Reshaping an antibody against a STAS/SEC14 domain protein

A phenylalanine stood out from one of the target's helices, and the starting antibody gathered the hydrophobic side chains of a heavy-chain loop around its ring. The target was a STAS/SEC14 domain-containing protein from Oceanicaulis, and the binder was an antibody Fv. All structures and effects here came from a structural model, so they are plausible predictions that no experiment has checked.

The target sequence: MPEIGVLRYNITGLETNAETEPGLVNICRRLEAEPQWTGVLFDHSQSQISYTLAEFSERVDYAIKHFPRRVKIAYVFNPQTFVVSARASKLLSSSGIQAQAFPNAKDALDYLVSTENWVRRA

The starting antibody: VH: EVQLVQSGAEVKKPGSSVKVSCKASGYTFTGNKIHWVRQAPGQGLEWIGEISLENGNKNYNQKFKDRATLTVDKSTSTAYMELSSLRSEDTAVYYCARLFVDEREMKLKTIWGQGTLVTVSS VL: DIQMTQSPSSVSASVGDRVTITCKASQGILGGVAWYQQKPGKSPKLLIYAADDRQSGVPSRFSDSGSGTDFTLTISSLQPEDFATYFCQQLGNYQLTFGGGTKVEIK

Co-folded model of the target and the binder:
Amino acid sequence: MPEIGVLRYNITGLETNAETEPGLVNICRRLEAEPQWTGVLFDHSQSQISYTLAEFSERVDYAIKHFPRRVKIAYVFNPQTFVVSARASKLLSSSGIQAQAFPNAKDALDYLVSTENWVRRA
Amino acid sequence: EVQLVQSGAEVKKPGSSVKVSCKASGYTFTGNKIHWVRQAPGQGLEWIGEISLENGNKNYNQKFKDRATLTVDKSTSTAYMELSSLRSEDTAVYYCARLFVDEREMKLKTIWGQGTLVTVSS
Amino acid sequence: DIQMTQSPSSVSASVGDRVTITCKASQGILGGVAWYQQKPGKSPKLLIYAADDRQSGVPSRFSDSGSGTDFTLTISSLQPEDFATYFCQQLGNYQLTFGGGTKVEIK
């Protein structure tokens, strides 16, 4: 989605650390090399997550260290990926990275292109 | 608002099959998966598998993979669980269940069917 | 596959007692656990999940804690309506893997 400066990753199937860790490193390299990207969308609405707490912690720590602060992160979840997506976005936000989890891609994209902090109302 | 209504109790002979239905009603876009769980008398909960109402994709507990068949009728929003080669150990209450995210509260929630007693006796 | 070991299998308690139920996962689970209450003849009911995300209408005497592999449900002051069977369920992947259950009975 280069027209709006958003890299979108549509993830399907069962997610394991072996399948997702190399992708995170490559995404961070790409964001560093290509400054036109201001948002990243991780769409987990069609996937399921299967990795350990240690693997999750390493992934979050890597993102905190390497993710450009100019870039917003949005997660799209399903019920199976909701808890993990919400936890990831909270940990990243607490570390100064703009991140939030959404039930659909439209709200996620609206967040990524917004210049303000956008919070889904309860 | 979201409801799961199951078919009625069944009495079956060993070696036969049973097909339990679960009709989903109510409005939600996320969490279009139906889980099947059984509970033998005085025992715990045992996951049989899951199926997507949207596309029919399914996953089975390995214990049941050779005997359980999950299907959907998308036009009626009805999921089906068929268990073949019945034995007395298959006597249980069979539940369908749905996990979803309440978008207003941003919380994981569950809805369970009322249960279907399947009795396998000679 | 993740296995859930729940203990104790039963507990006898009086109204007002503090009850603690534990679940141990065979490997660390990121999403934590969900805790269900089931009364005889009824479907399971989700009470609380993932570090005190309590369902609407669930009393504050129910709390959960833990991370990694070790998780607990605590009922701080048992009430007559709390006599039931409790199950943990892992939230780490697509499988609804349940613990063996803990029956809380009146003493």
């Amino acid at each position: 989605m280069p027209e709006i400066g958003v890299l979108r990753y549509n993830i399907t199937g069962l997610e394991t650390n072996a399948e997702t860790e190399p992708g995170l490193v490559n995404i961070c390299r790409r964001l560093e090399a290509e400054p036109q990207w201001t948002g990243v969308l991780f769409d987990h609405s069609q996937s399921q997550i299967s990795y350990t707490l240690a693997e999750f912690s390493e992934r979050v720590d890597y993102a905190i260290k390497h993710f450009p602060r100019r870039v917003k992160i949005a997660y799209v979840f399903n019920p199976q990926t909701f808890v993990v997506s919400a936890r990831a976005s909270k940990l990243l936000s607490s570390s100064g990275i703009q991140a939030q989890a959404f039930p659909n891609a439209k709200d996620a994209l609206d967040y990524l292109v917004s210049t303000e902090n956008w919070v889904r109302r309860a | 608002e979201v409801q799961l209504v199951q078919s009625g109790a069944e009495v079956k002979k060993p070696g036969s099959s049973v097909k339990v239905s679960c009709k989903a009603s109510g409005y939600t876009f996320t969490g279009n998966k139906i889980h099947w769980v059984r509970q033998a008398p005085g025992q715990g909960l045992e996951w049989i598998g899951e199926i997507s109402l949207e596309n029919g994709n399914k996953n089975y507990n390995q214990k049941f993979k050779d005997r359980a068949t999950l299907t959907v009728d998308k036009s009626t929003s009805t999921a089906y669980m068929e268990l073949s080669s019945l034995r007395s150990e298959d006597t249980a209450v069979y539940y369908c269940a749905r996990l979803f995210v309440d978008e207003r509260e941003m919380k994981l929630k569950t809805i369970w069917g009322q249960g279907t007693l399947v009795t396998v006796s000679s | 596959d993740i296995q859930m070991t729940q203990s104790p299998s039963s507990v006898s308690a009086s109204v007002g007692d503090r009850v603690t139920i534990t679940c141990k996962a065979s490997q660390g689970i990121l999403g934590g656990v969900a805790w269900y209450q089931q009364k005889p003849g009824k479907s399971p009911k989700l009470l609380i999940y993932a570090a005190d995300d309590r369902q609407s209408g669930v009393p504050s005497r129910f709390s959960d804690s833990g991370s990694g592999t070790d998780f607990t449900l605590t009922i701080s002051s048992l009430q007559p309506e709390d006599f039931a069977t409790y199950f943990c369920q892992q939230l780490g992947n697509y499988q609804l893997t349940f613990g063996g259950g803990t029956k809380v009975e009146i003493k």

Antibody residues carry HC or LC for the heavy or light chain, numbered sequentially along each, and residues without a prefix belong to the target. That phenylalanine was F82. CDR-H3 covered it together with F77 and P79, while LC L30 lay against a second patch formed by Y51, L53, F56 and V84. Each candidate was made from, and compared with, the best design so far, the incumbent.

The first candidate combined HC G31N in CDR-H1 with HC F100Y in CDR-H3, and was predicted to bind about as well as the incumbent. The glycine had grazed P79, whereas the asparagine grazed Q46, and either aromatic ring only skimmed P79. Elsewhere, HC E50 gained a hydrogen bond to Q80 and LC L30 came away from L53. Neither change was kept.

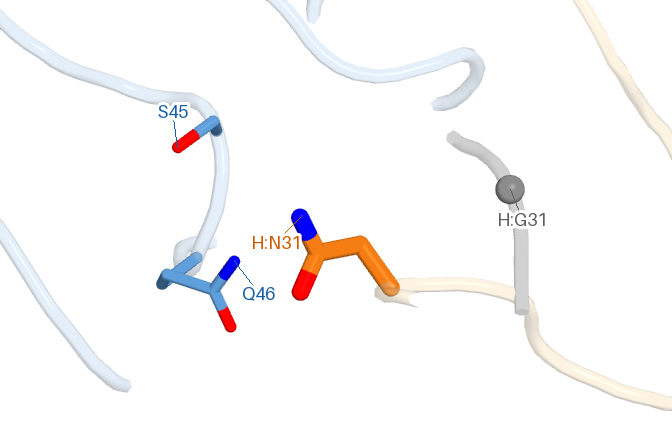
HC G31N near S45 and Q46, with the old binder laid onto the new pose, the old side chain in gray, the new one in orange and target residues in blue. Only one of the repeated predictions is pictured each time, with dashes for its possible hydrogen bonds; the discussion ignores those that don't recur across predictions.

Pairing HC K33R in CDR-H1 with LC G28Y in CDR-L1 left predicted binding much the same. The lysine had no lasting partner, and the arginine only brushed Q48. Neither residue at LC 28 engaged the target, so the added bulk apparently bought nothing, and the incumbent stayed.

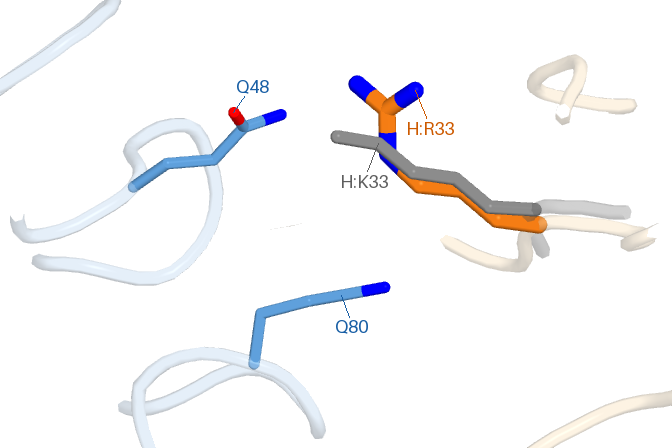
HC K33R, shown with target residues Q48 and Q80.

With HC R104G in CDR-H3 and LC Y49W in the framework, the antibody was predicted to bind worse. The arginine had just reached R121, and the tyrosine had rested on V83, but this candidate could not be placed reliably. Glycine may have loosened the loop, or tryptophan may have crowded the helix.

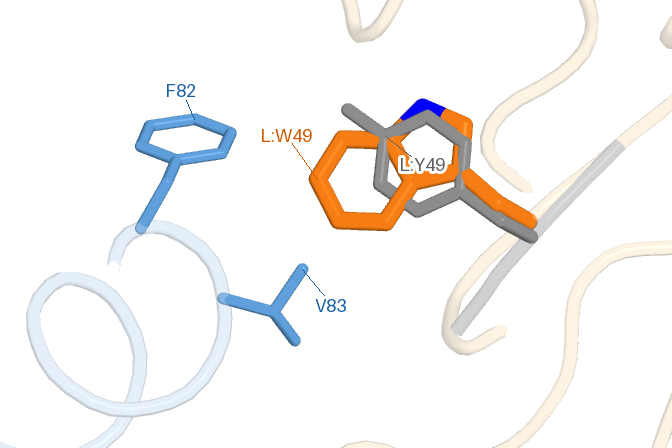
LC Y49W beside F82 and V83, with the candidate laid onto the earlier design's pose.

HC G31N on its own made no appreciable difference to predicted binding. The amide formed a hydrogen bond to Q46 in place of glycine's faint touch on P79, while LC L30 again lost L53. Polar bonds at a surface compete with water, which may explain the lack of gain. The change was set aside.

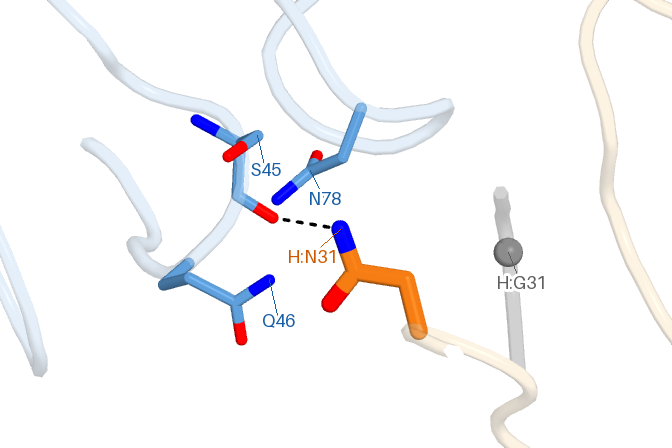
HC G31N with S45, Q46 and N78, the old binder superimposed on the new pose.

A candidate carrying only HC F100Y was predicted to bind much like the incumbent, which stayed. Tyrosine skimmed P79 just as phenylalanine had, and its hydroxyl found no partner on the target.

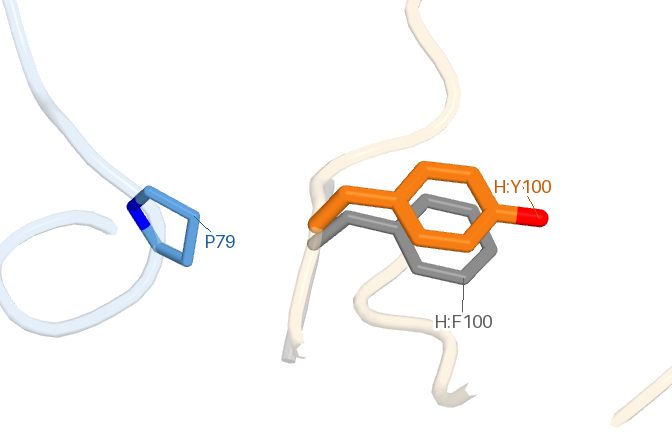
HC F100Y next to target residue P79.

Next came HC F100N with HC R104E, and predicted binding held roughly level. Asparagine kept the marginal contact with P79, and glutamate gave up the one with R121. HC K33 settled against Q80 as HC L108 left P79. Since removing a ring and reversing a charge mattered so little, these side chains probably contributed little directly. Neither change was retained.

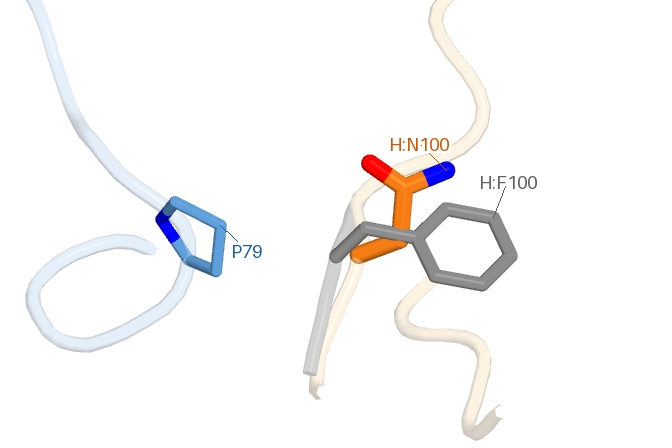
HC F100N next to target residue P79.

Adjacent changes in CDR-L3, LC G92F and LC N93H, gave a candidate that was predicted to bind better. Where glycine had only grazed I49, phenylalanine nestled against Y51, T52, L53 and V84. The histidine traded asparagine's slight touch on Q80 for contact with I49 and S50 and a hydrogen bond to the Y51 backbone. The antibody shifted on the target, with HC N59 bonding to Q48 and LC L30 leaving Y51. Covering a largely hydrophobic patch and satisfying a nearby backbone group could both have helped, though their shares were not separated. This pair became part of the incumbent.

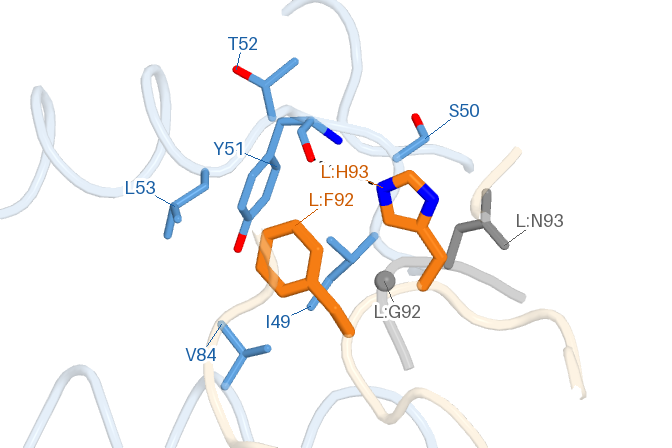
LC G92F and LC N93H with I49, S50, Y51, T52, L53 and V84.

When HC R104G was combined with LC F92W, the result was predicted to bind far worse. The arginine by now had no stable target contact, whereas the phenylalanine sat on the patch around Y51 and L53. No trustworthy arrangement of the complex emerged, leaving a floppier CDR-H3 and an oversized ring as possible causes.

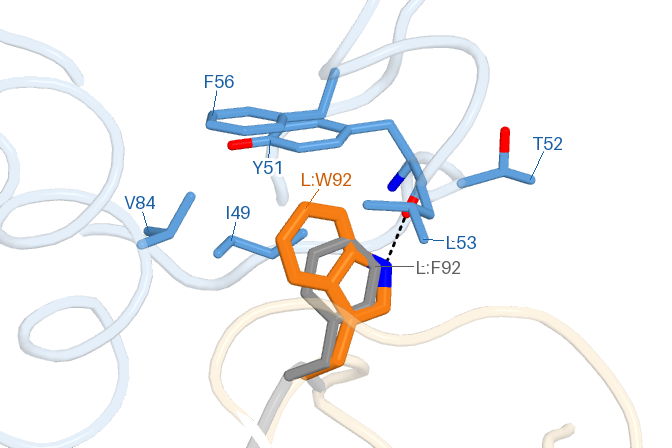
LC F92W among I49, Y51, T52, L53, F56 and V84.

The candidate with HC M106N in CDR-H3 and LC H93E was predicted to bind much worse. Methionine had lain across F77 and P103, and histidine had held I49, S50 and the Y51 backbone. Where their replacements sat was uncertain. A short amide would be a poor substitute for a flexible hydrophobic chain, and a charged glutamate could supply neither histidine's ring nor its hydrogen-bond donor, so either might have hurt.

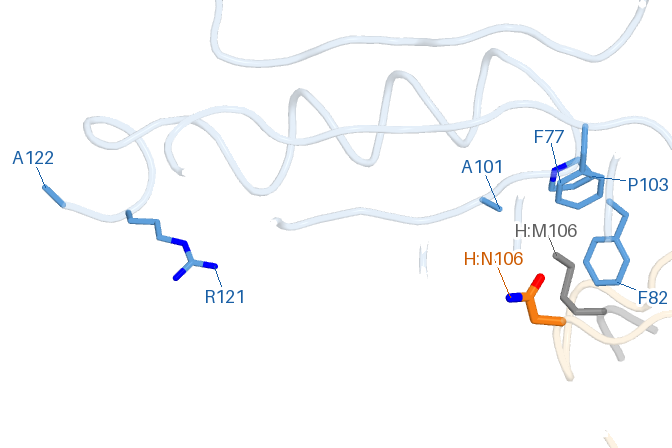
HC M106N with surrounding target residues, including F77, F82 and P103.

Taken alone, LC F92W was predicted to bind worse than the incumbent. Tryptophan kept phenylalanine's partners, reached F56 and hydrogen-bonded to the Y51 backbone. Meanwhile HC T30 met P79, and HC E103 lost P103. The richer local contacts did not explain the decline, although the larger ring may have unsettled the fit elsewhere. The steeper fall with HC R104G included suggested that the glycine carried its own cost.

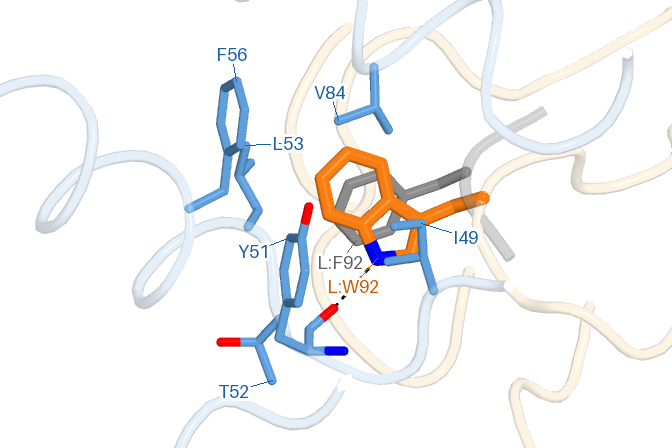
LC F92W, drawn with I49, Y51, T52, L53, F56 and V84.

HC L108M in CDR-H3 and LC L30W in CDR-L1 together made predicted binding far worse. The heavy-chain leucine had covered P79 and F82, and the light-chain leucine L53, F56 and R87. The candidate found no convincing position on the target. Both replacements were still hydrophobic, so size or shape probably mattered for at least one.

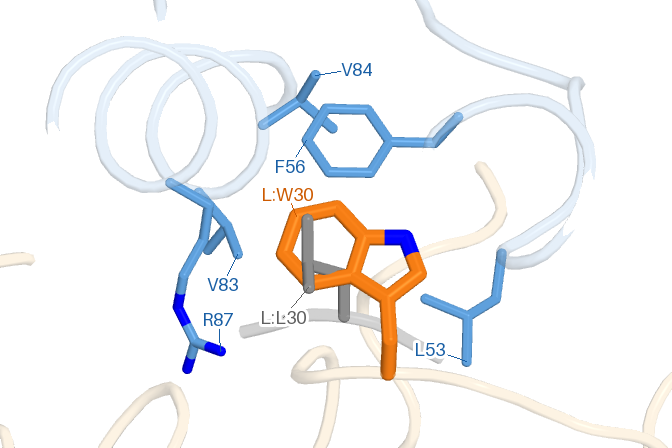
LC L30W with L53, F56, V83, V84 and R87.

With the single change HC V101P in CDR-H3, the antibody was predicted to bind far worse. Valine had fitted among F77, P79 and F82, and with proline there the complex could not be modelled with confidence. Proline restricts the backbone and removes its amide hydrogen, so it may have distorted the loop as well as losing valine's branched shape.

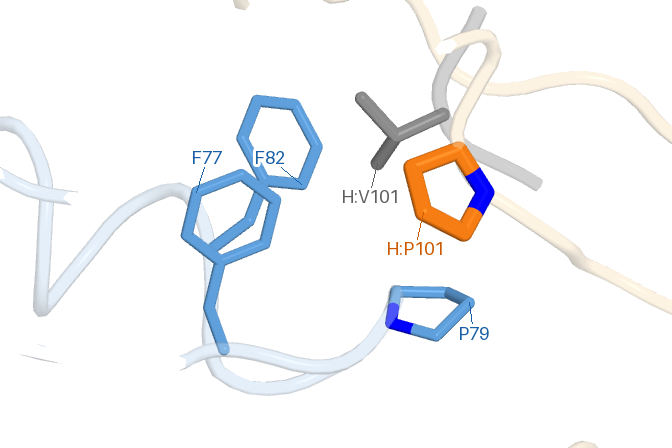
HC V101P beside F77, P79 and F82.

Another candidate joined LC Y49N to LC F92R and was predicted to bind a great deal worse. The tyrosine had been only lightly touching F82 and V83, while the phenylalanine was well seated against Y51, T52, L53 and V84. No dependable structure showed the new contacts. Putting a charge on that mostly nonpolar patch seemed unfavorable, but losing the tyrosine could also have contributed.

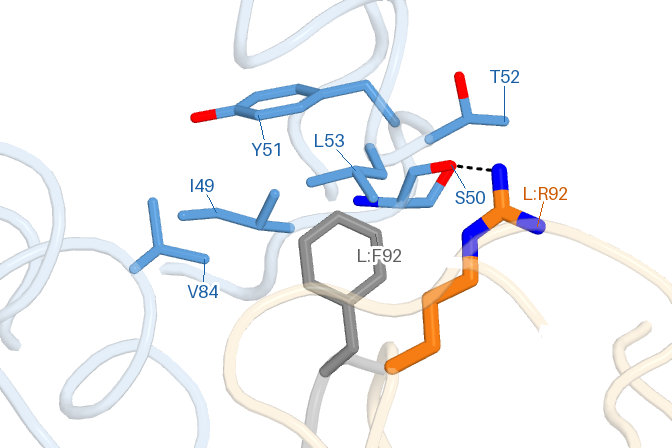
LC F92R with I49, S50, Y51, T52, L53 and V84.

HC G31N then appeared with LC L96R in CDR-L3, and this candidate was predicted to bind far better. The leucine had made no lasting contact, but the longer arginine donated a hydrogen bond to the Q80 backbone. HC 31 had no steady partner before or after. HC N55 gained a bond to Q46, while HC N59 lost Q48 and HC L108 lost P79. The arginine's reach offered a plausible explanation, particularly as HC G31N had been neutral in the starting antibody, but LC L96R was never tested alone. Both changes passed into the incumbent.

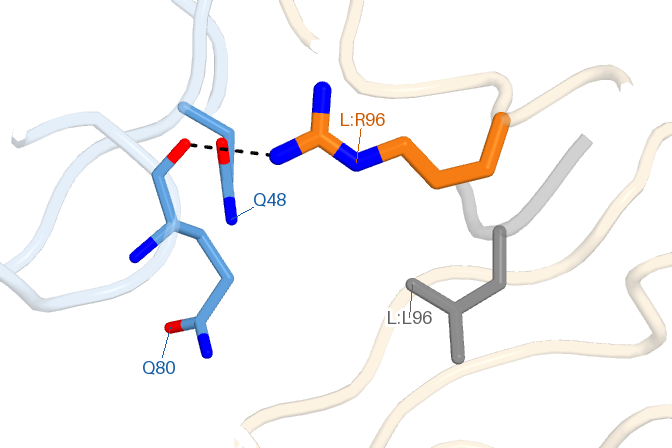
LC L96R with target residues Q48 and Q80.

Adding a methyl group through LC G32A in CDR-L1 produced a candidate predicted to bind better. Glycine had not engaged the target, and alanine lightly touched V83, V84 and R87. Nearby, LC L30 exchanged F56 for A88 and formed a hydrogen bond from its backbone to R87, while LC Y49 closed onto F82. The methyl may have filled a small gap or steadied the loop against the helix. The change was kept.

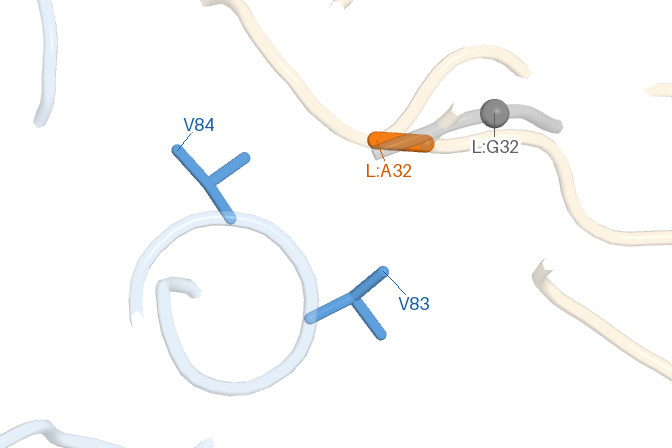
LC G32A beside V83 and V84.

Combining HC N55D in CDR-H2 with HC L108H gave an antibody predicted to bind far worse. The asparagine had by then been only brushing Q46, and the leucine had leaned on F82. The new complex was too uncertain to interpret. A more polar side chain against F82 may have been costly, as may the added negative charge, and the incumbent stood.

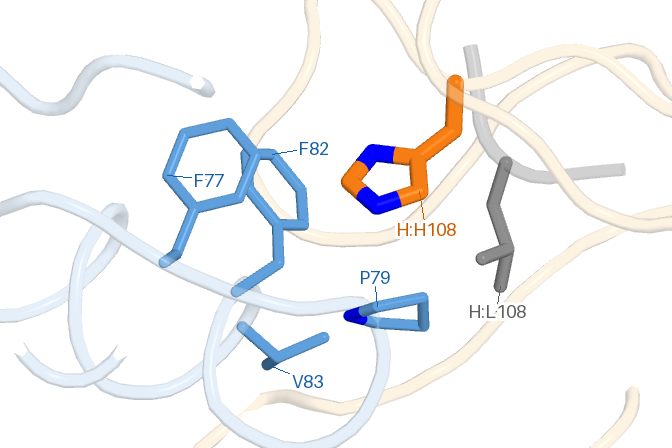
HC L108H with F77, P79, F82 and V83.

The best design overall therefore carried HC G31N, LC G32A, LC G92F, LC N93H and LC L96R. It was predicted to bind far better than the starting antibody, and its interface was modelled with confidence.

Its sequence: VH: EVQLVQSGAEVKKPGSSVKVSCKASGYTFTNNKIHWVRQAPGQGLEWIGEISLENGNKNYNQKFKDRATLTVDKSTSTAYMELSSLRSEDTAVYYCARLFVDEREMKLKTIWGQGTLVTVSS VL: DIQMTQSPSSVSASVGDRVTITCKASQGILGAVAWYQQKPGKSPKLLIYAADDRQSGVPSRFSDSGSGTDFTLTISSLQPEDFATYFCQQLFHYQRTFGGGTKVEIK

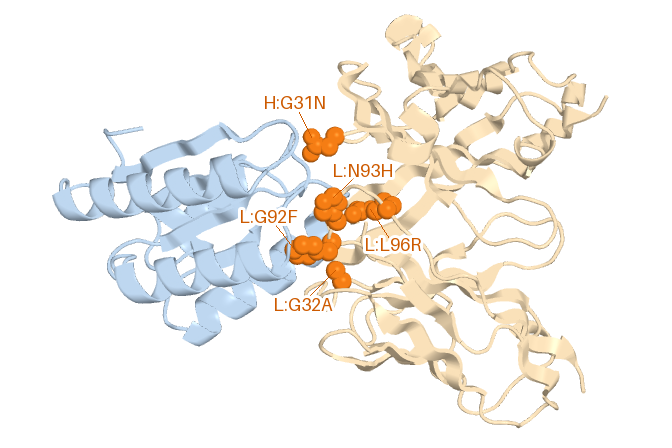
The whole final complex, with the target in pale blue, the antibody in pale orange and side chains that differ from the start as orange spheres.

The predictions favored well-fitted hydrophobic side chains on two patches. Around F77, P79, F82 and P103, that meant HC V101, HC M106 and HC L108. Around Y51, L53 and the helix from V83 to A88, it meant a phenyl ring at LC 92, leucine at LC 30 and a small alanine at LC 32, with LC Y49 spanning F82 and V83.

Along the target's loops, the favored design offered hydrogen-bond partners, often to backbone. In the final model, LC R96 reached the Q80 backbone, LC Y94 paired its backbone with that of I49, HC N31 bonded to S45 and Q46, and HC E50 bonded to Q48, while LC H93 rested on S50.

Varying the marginal contact at HC 100 brought no predicted gain. The clearest things to avoid were proline at HC 101 and tryptophan at LC 92. Less certainly, because the changes came in pairs, the predictions also argued against glycine at HC 104, bulkier rings at LC 30 and LC 49, and polar or charged replacements on either hydrophobic patch.